# Redesigning a minibinder along the edge of a lactamase sheet

The exposed edge of a β-sheet poses an awkward chemical problem. Its backbone offers hydrogen bonds to any strand that lines up beside it, but water already satisfies those groups, so a binder must also complement the surrounding side chains. On this target, a lactamase from Chloroflexota, those were a mixture of charged and nonpolar groups.

Target sequence: MEITWIGHASLRIRSGNKSLISDPFPPSLGLNYPPAVSQSDVLTLSSSDALHSAHEVINGKPVVLEGPGEYEASGMHIRGIRTTRRTPENEPQLWNTIYVIETEGLVVCHLGNPDILLTNKEIDDLGSTDILILPVGSDSGISAGDCVEIINSASPKVIIPMLYAHSGNKSAARPIDPFIQEYGGKLPESQARYSITKNNLPEEATLVILEPSGTLL

Starting minibinder, 90 residues: MSRDRRGRLTRERSVERLDDGTEFAVEVEYDEDDEIVRISVAVRTPDGYELKFFYEGSNPRAFKDRAVRRVGERLPGKAEALREFLARLR

Structure prediction before any mutation:
């Protein structure tokens, strides 16, 4: 399995000859998808937010997964766990969907963009998570303390921050620094990709910083 | 139903809504030789929970049987209705 960060909340998971892209973003974010990663077999949409649901920019006739449920596609078993978002009075309820992606004997959890701390039941519903991908700089999202609480409760082996300020991201995403201060430890050197097998999972929780691969406009 | 530029059928879709608001959907996609290239079976609950299975193999009957079994495990009482729904397809 190989994981790359394209930018914002969009990551690519490659499993054999199949791939999944999370939360595709539009060019208005300030980035384009590199040609080598502009196709996918599966897309996951954590919400209808325009910065998380631009599925039209991805080629390859992907299977688009949206909302809570259980999905089997391209050799992957995927669970969508719906969480409540803060919703203005007199507007339709807003949702966030967490995707739990199982392939190659590994479990990857993409939290989407929650703005309310996950309940104990929602954390239990994640199950055993090997790799946790979570939003650490969402402008209206969960706090750095909430992020660390989720990490401690879910006990992943690998932690991959997303949805924080980086070059080319024109959203209101905030810096990673408050999360690093709250999480503690040493900020690791960034890397272009993360490759893992079930036999090579680290023995202790490991923070992985990915470089965004989206191309500047 | 969808058709290519020659008017040939490229996709079939059937939907059934039960009295409790549960929805069944099946979609079959064909290539230029009328061979099945994809089947999707979906069951959606009234509250928006979806069970969806995508088939890209060579045994559509075994896939339909598996989908019915998996739905029965998650949604008690829906397996027989789904079996009857899928049986109306060829």
């Amino acid at each position: 399995m190989e994981i790359t960060w394209i930018g914002h909340a969009s990551l690519r998971i490659r499993s054999g000859n199949k791939s999944l892209i999370s939360d595709p973003f539009p060019p208005s974010l300030g980035l384009n998808y590199p040609p080598a990663v502009s196709q996918s077999d599966v897309l996951t949409l954590s919400s209808s937010d325009a910065l998380h649901s631009a599925h039209e920019v991805i080629n390859g006739k992907p299977v688009v997964l949206e909302g809570p449920g259980e999905y089997e596609a391209s050799g992957m078993h995927i669970r969508g766990i719906r969480t409540t978002r803060r919703t203005p009075e007199n507007e339709p309820q807003l949702w966030n969907t967490i995707y739990v992606i199982e392939t190659e004997g590994l479990v990857v959890c993409h939290l989407g963009n929650p703005d309310i701390l996950l309940t104990n039941k929602e954390i239990d519903d994640l199950g055993s998570t090997d790799i946790l991908i979570l939003p650490v700089g969402s402008d209206s999202g969960i706090s750095a303390g909430d992020c660390v609480e989720i990490i401690n409760s879910a006990s992943p082996k690998v932690i991959i921050p997303m949805l924080y300020a980086h070059s080319g991201n024109k959203s209101a995403a905030r810096p990673i620094d408050p999360f690093i201060q709250e999480y503690g430890g040493k900020l690791p050197e960034s890397q272009a990709r993360y490759s893992i097998t079930k036999n090579n999972l680290p023995e202790e929780a490991t923070l992985v910083i990915l470089e965004p691969s989206g191309t500047l406009l | 139903m969808s058709r290519d530029r020659r008017g040939r059928l490229t996709r079939e879709r059937s939907v059934e809504r039960l009295d409790d608001g549960t929805e069944f959907a099946v979609e079959v996609e064909y290539d230029e030789d009328d061979e099945i290239v994809r089947i999707s079976v979906a069951v959606r609950t009234p509250d928006g929970y979806e069970l969806k299975f995508f088939y890209e193999g060579s045994n559509p009957r075994a896939f339909k049987d598996r989908a019915v079994r998996r739905v029965g495990e998650r949604l008690p009482g829906k397996a027989e209705a789904l079996r009857e729904f899928l049986a109306r397809l060829r």

All structures and binding effects described here were computed, and none was measured.

In the starting design, the binder's fourth strand ran along the target's edge, with binder E50, K52 and F54 making backbone hydrogen bonds to the stretch containing target P68, E70 and E72. Arginines on the binder's first helix reached over to those glutamates. A script chose the mutations, and each variant was built from and compared with the working design, meaning the best one so far.

## 1. Y49L and F54K

On the binder's fourth strand, Y49 lay against target P68 and G69, while F54 touched target V63, L65 and A73. Per the model, Y49L with F54K probably lowered affinity sharply.

The variant had no reliable bound arrangement. Placing a charge on a nonpolar patch and removing a ring from beside a proline could each have contributed.

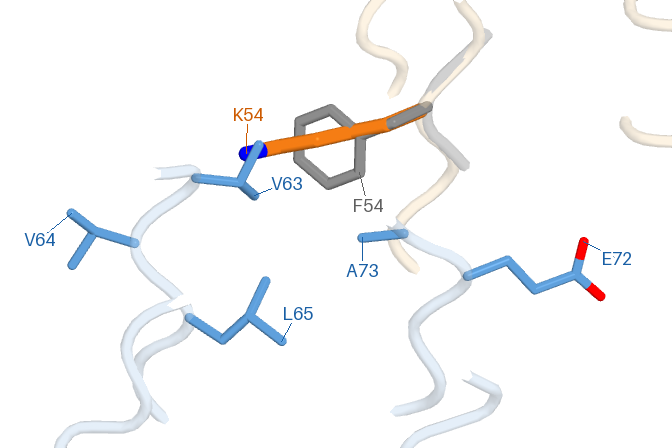
F54K laid onto the earlier pose near target V63, L65 and A73, with the old side chain gray, the new one orange and target residues blue. The close-ups each come from a single predicted structure, whose polar contacts are dashed; the text follows the consensus of the predictions, so the two can differ.

## 2. K52E, F54Y and R66A

Binder K52 leaned on target Y71, F54 covered the nonpolar patch, and helix residue R66 formed a salt bridge with target E72. In predicted binding, the working design held a large advantage over this variant.

The model could not place it with confidence. K52E and R66A both made the binder more negative beside an acidic edge, so repulsion was a plausible cause.

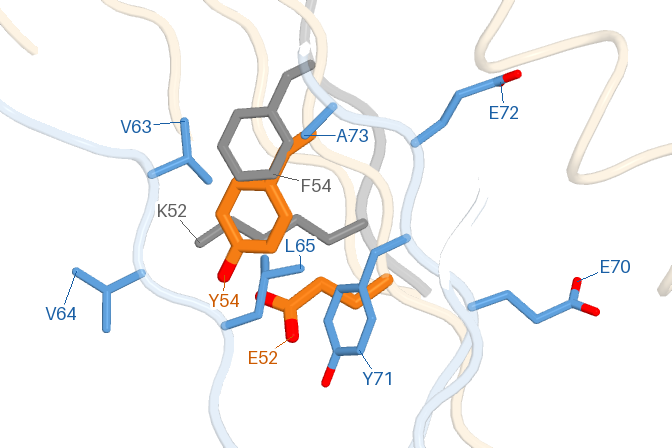
F54Y and K52E beside target V63, E70, Y71 and E72.

## 3. F54Y

This time F54Y came alone, adding a hydroxyl to the ring that touched target V63, L65 and A73. The variant was predicted to perform about on par with the working design, and it was not kept.

The tyrosine traded target L65 for Y71 and added a backbone hydrogen bond to target E70, while binder E56 lost its salt bridge to target K18. This tolerance pointed to K52E, R66A or both as the trouble in variant 2.

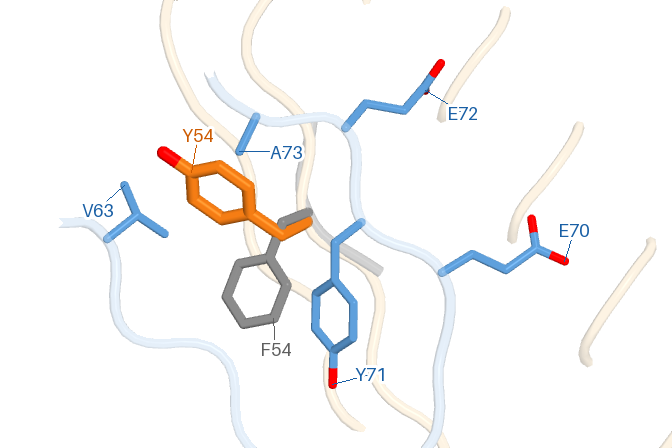
F54Y near target V63, Y71 and A73, with the old binder laid onto the new pose.

## 4. E50H

Binder E50 paired through its backbone with target P68 and E70. According to the model, E50H probably boosted affinity, and it entered the working design.

Histidine preserved the pairing and added contact with target G67 and Y71. It likely helped by supplying a ring to pack there, and by removing a negative charge near the target's glutamates.

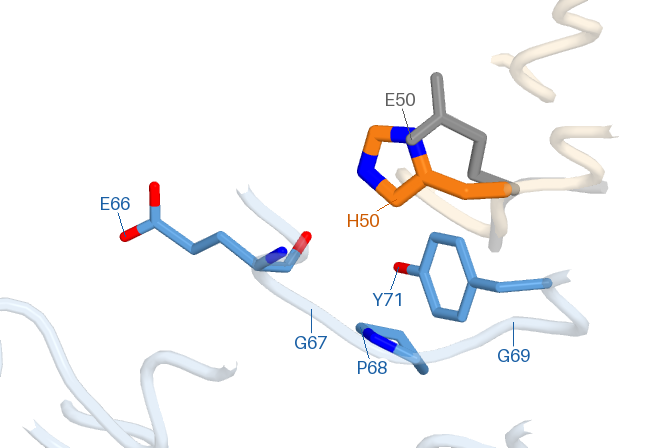
E50H among target E66, G67, P68 and Y71.

## 5. Y49W and E56V

These mutations sat at opposite ends of the pairing strand, where Y49 covered target P68 and G69, and E56 formed a salt bridge with target K18. The computed comparison strongly favored the working design.

No dependable complex emerged. Valine could not replace the charge pair, and tryptophan added bulk, but their effects could not be separated here.

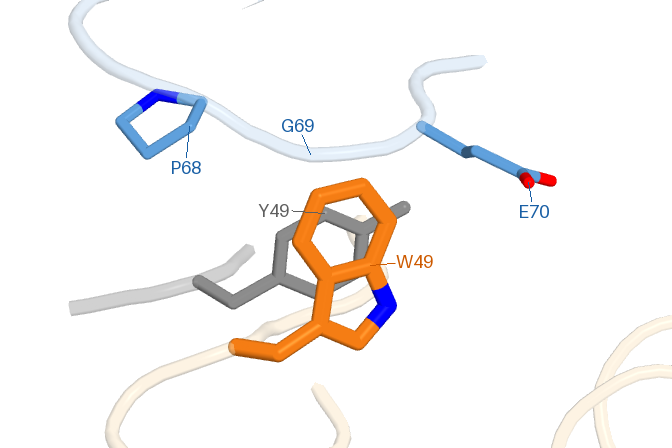
Y49W beside target P68, G69 and E70.

## 6. D47G and F54W

Binder loop residue D47 hydrogen-bonded through its backbone to target R82, and F54 rested on the nonpolar patch. Against the target, this variant was predicted to perform far worse than the working design.

The contacts did not explain it: glycine kept the bond, and tryptophan kept the patch while also reaching target Y71. The larger ring may have been hard to accommodate.

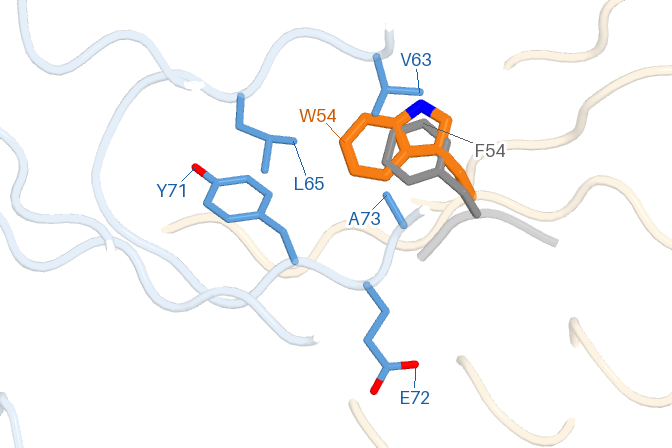
F54W with target V63, L65, Y71 and A73.

## 7. K52G, E56K and R70Q

Binder K52 touched target Y71, and E56 paired with target K18. On the helix, R70 bridged to target E70 and E72 and hydrogen-bonded to target H77. The model indicated that these mutations together probably cut affinity severely.

G52 retained only backbone bonds, K56 faced a like charge, and Q70 merely grazed target E72, which also lost contact with binder F53. Poorer charge matching and a floppier strand were both plausible costs.

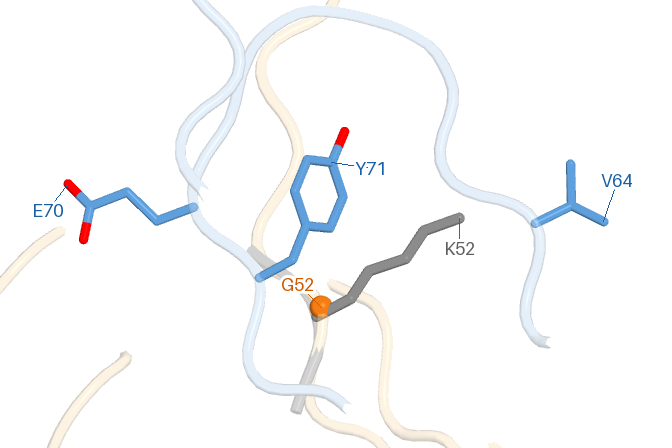
K52G near target V64, E70 and Y71.

## 8. S40E and D47G

S40, on the binder's third strand, had no consistent target contact, while the D47 backbone bonded to target R82. In predicted binding, the advantage went to the variant, and both mutations joined E50H in the working design.

E40 found no lasting partner, and G47 only brushed target R82. The contacts offered no explanation for the gain, and neither mutation could be credited alone.

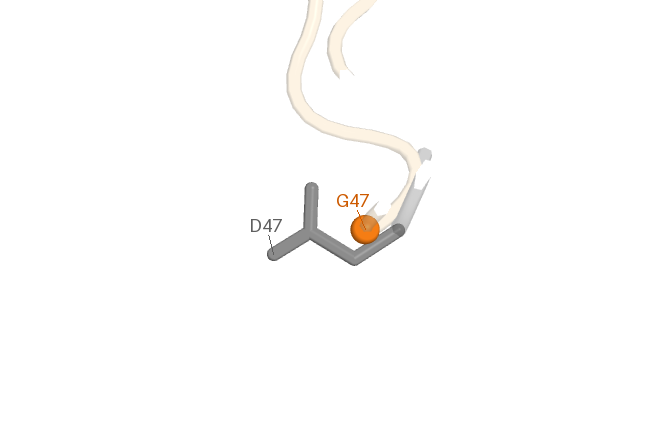
D47G, with no target residue near enough to be drawn.

## 9. Y49S and R70F

Binder Y49 covered target P68 and G69, and R70 engaged target E70, E72 and H77. In the model, the variant performed far worse than the working design.

The binder shifted. S49 had no stable contact, F70 settled on target G69, and H50 lost its backbone pairing, with K52 now bonding to target P68. The old ring and arginine may have helped hold the strands in register.

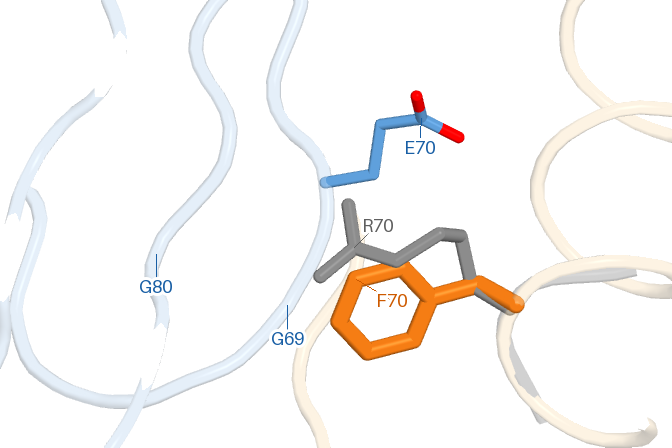
R70F near target G69, E70 and G80, with the old binder laid onto the new pose.

## 10. A42S, F54A and E56F

A42, on the binder's third strand, had no regular partner; F54 covered the patch, and E56 paired with target K18. Per the model, this combination probably lowered affinity.

S42 stayed unengaged, A54 lost target L65, and F56 exchanged the salt bridge for contact with target V63. New contacts from binder R38, E40 and Y49 apparently could not compensate. The missing charge pair was one possible cause.

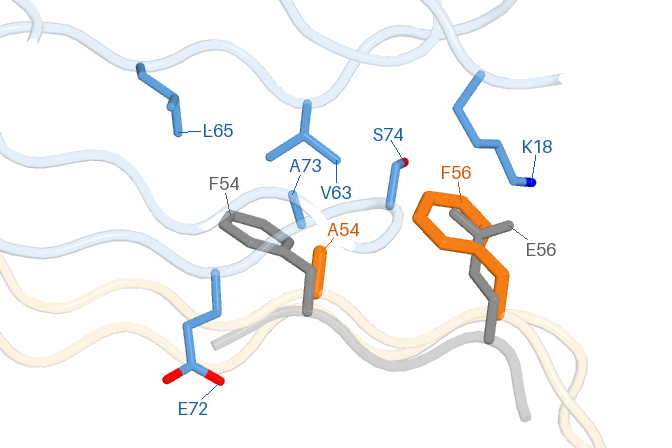
F54A and E56F near target K18, V63, L65 and A73.

## 11. F54V, E56A and R74G

Along with F54 on the patch and E56 opposite target K18, this variant changed helix residue R74, which formed a salt bridge with target E70. The working design came out ahead in computed binding.

V54 still touched target V63 and A73, but A56 and G74 made no persistent contacts. Losing charge pairs probably outweighed the new hydrogen bonds from binder G47, H50 and K52.

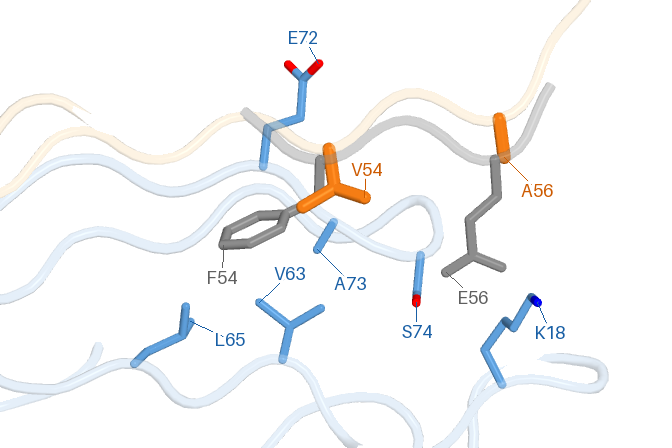
F54V and E56A beside target K18, V63, L65 and A73.

## 12. G47W and R74Y

Binder G47 skimmed target R82, while R74 lay along target E70 and paired with its charge. The variant was predicted to fare far worse than the working design.

Its bound position was too uncertain to interpret. Tryptophan may have strained the loop, and tyrosine could not supply arginine's positive charge.

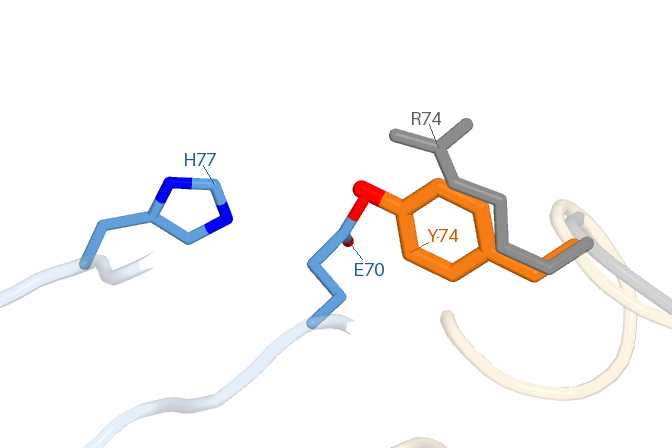
R74Y laid onto the earlier pose near target E70 and H77.

## 13. Y49F, F54Y and R66G

Binder Y49 sat on target P68 and G69, F54 on the patch, and R66 opposite target E72. By the model's estimate, these mutations probably weakened binding.

F49 kept its contacts, Y54 lost target L65, and G66 no longer reached the target. Binder R70 also let go of target E70. Since F54Y alone had been tolerated, suspicion fell on R66G, which removed a salt bridge and may have loosened the helix.

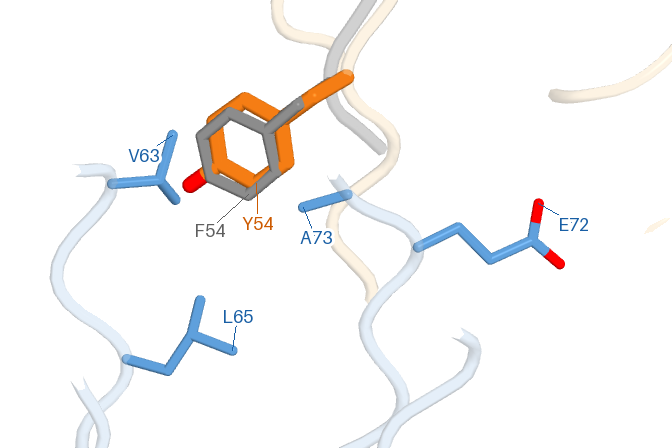
F54Y with target V63, L65, E72 and A73.

## 14. Y49S and R74K

Binder Y49 rested on target P68 and G69, and R74 paired with target E70. Compared with this variant, the working design had a large predicted advantage.

K74 preserved the salt bridge, but S49 disengaged, the binder moved, and H50 lost its backbone bond to target P68. Both variants carrying Y49S had shifted, suggesting that a ring here steadied the end of the strand.

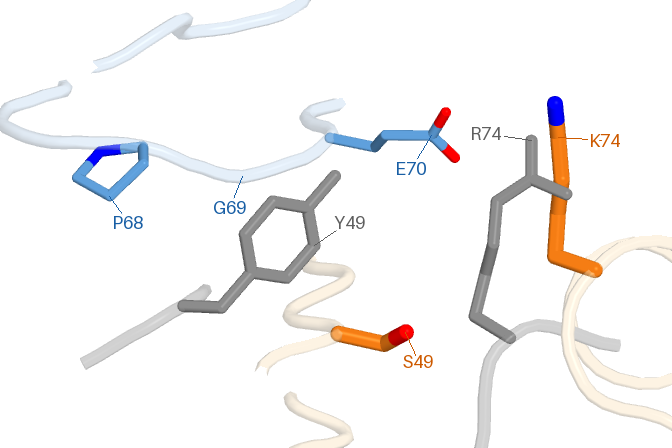
R74K and Y49S near target P68, G69 and E70.

## 15. F54A

F54A alone removed the binder ring that touched target V63, L65 and A73. The variant's modelled performance roughly matched that of the working design, which stayed unchanged.

Alanine kept the backbone bond to target E72 and contact with A73, while binder R11, G47 and H50 gained interactions. The ring appeared dispensable, making E56F a likelier culprit in variant 10.

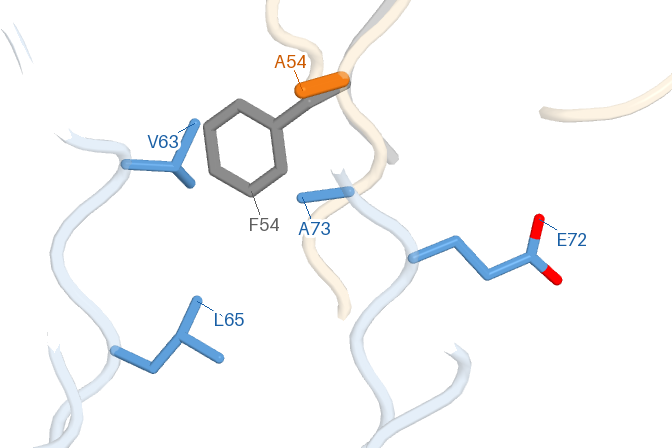
F54A beside target V63, L65, E72 and A73.

## 16. G47D, Y49W and F54A

Binder G47 lightly touched target R82, Y49 covered target P68 and G69, and F54 occupied the patch. Per the model, this set probably raised affinity, and all three mutations were carried forward.

The restored D47 bonded through its backbone to target R82, W49 covered target P68 and G69, and A54 touched target V63 and A73. Binder H50 gained a hydrogen bond to the target E66 backbone and contact with P68, while binder K52 reached target V63. A broader ring at one end and less bulk farther along may have seated the strand better, though no single mutation could claim the gain. The result also cast suspicion on E56V in variant 5.

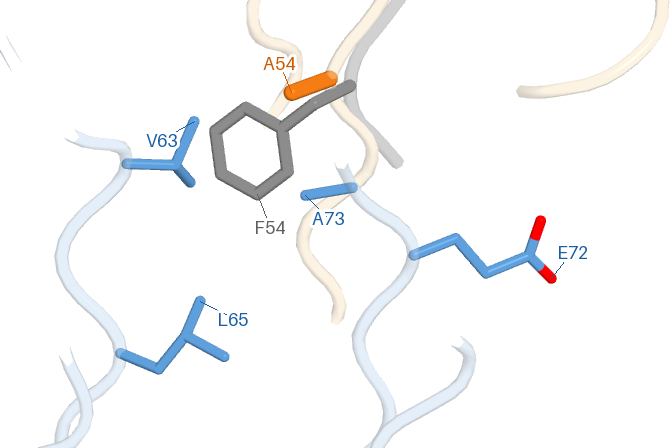
F54A near target V63, L65 and A73.

## 17. E56R and R66K

Binder E56 and R66 formed salt bridges with target K18 and E72, respectively. Predicted binding favored the working design over this variant.

K66 maintained its bridge, but R56 put a positive charge beside target K18, and binder R70 lost its bridge to target E70. The charge reversal seemed the likeliest cost.

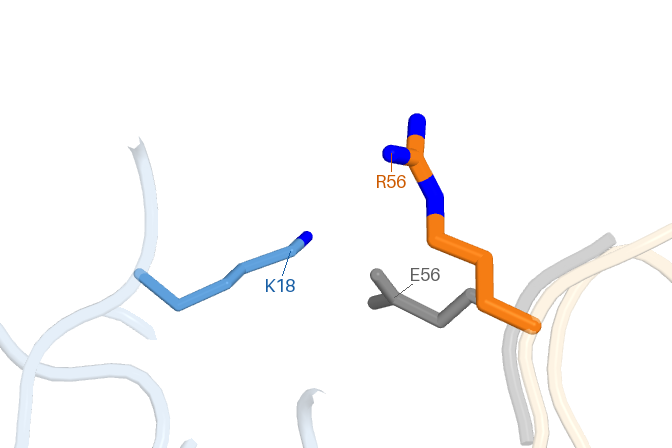
E56R opposite target K18.

## 18. R70K

Binder R70 spanned target E70 and E72. Against the target, R70K was predicted to perform about as well as the working design, and it was not adopted.

Lysine bridged only to target E72. A positive charge here seemed sufficient, even without arginine's broader reach.

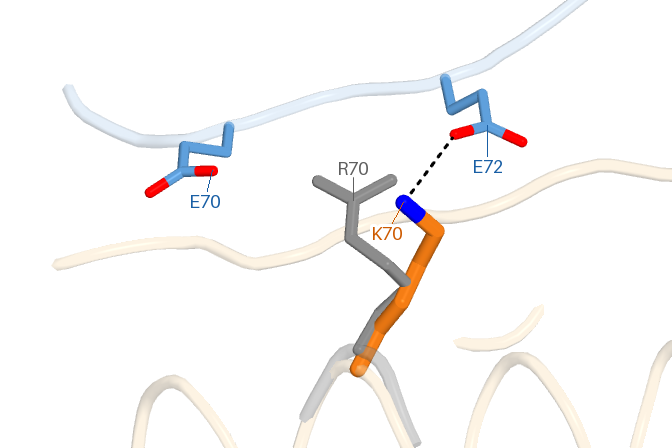
R70K with target E70 and E72.

## What this target wants from a binder

The best design was variant 16, which differed from the start by S40E, Y49W, E50H and F54A. It was predicted to bind far better than the starting design, with a confidently modelled interface.

Final sequence: MSRDRRGRLTRERSVERLDDGTEFAVEVEYDEDDEIVRIEVAVRTPDGWHLKFAYEGSNPRAFKDRAVRRVGERLPGKAEALREFLARLR

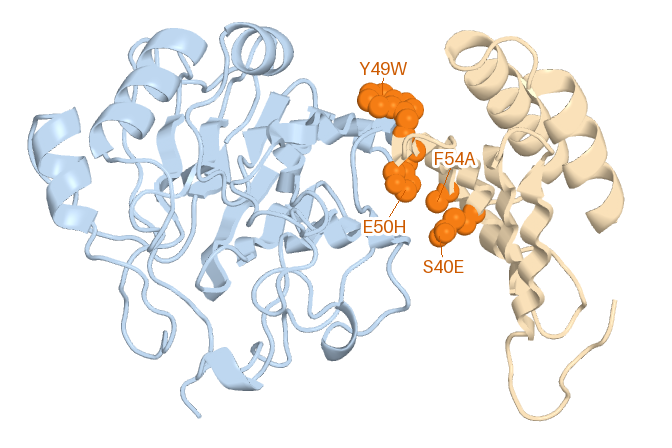
The final complex, with the target pale blue, the binder pale orange and side chains that differ from the start as orange spheres.

The predictions favored a strand paired to the target's edge through the backbones of binder positions 50, 52 and 54. At position 49 they favored an aromatic ring over target P68 and G69, with tryptophan in the best design. Histidine at 50 was the only mutation that helped when tested alone. Position 54 accepted alanine, phenylalanine or tyrosine, whereas lysine and tryptophan appeared only in combinations that fared far worse. The role of binder E40 remained unexplained.

Around that strand, the predictions favored complementary charges: positive side chains at binder 66, 70 and 74 facing target E70 and E72, lysine retained at binder 52, and glutamate at binder 56 facing target K18. That evidence came mostly from combined mutations. Every variant replacing E56 lost ground, for example, yet variant 3 lost its salt bridge without a clear penalty. On balance, the model argued against shrinking position 49, stripping positive charge from the helix, or setting like charges face to face.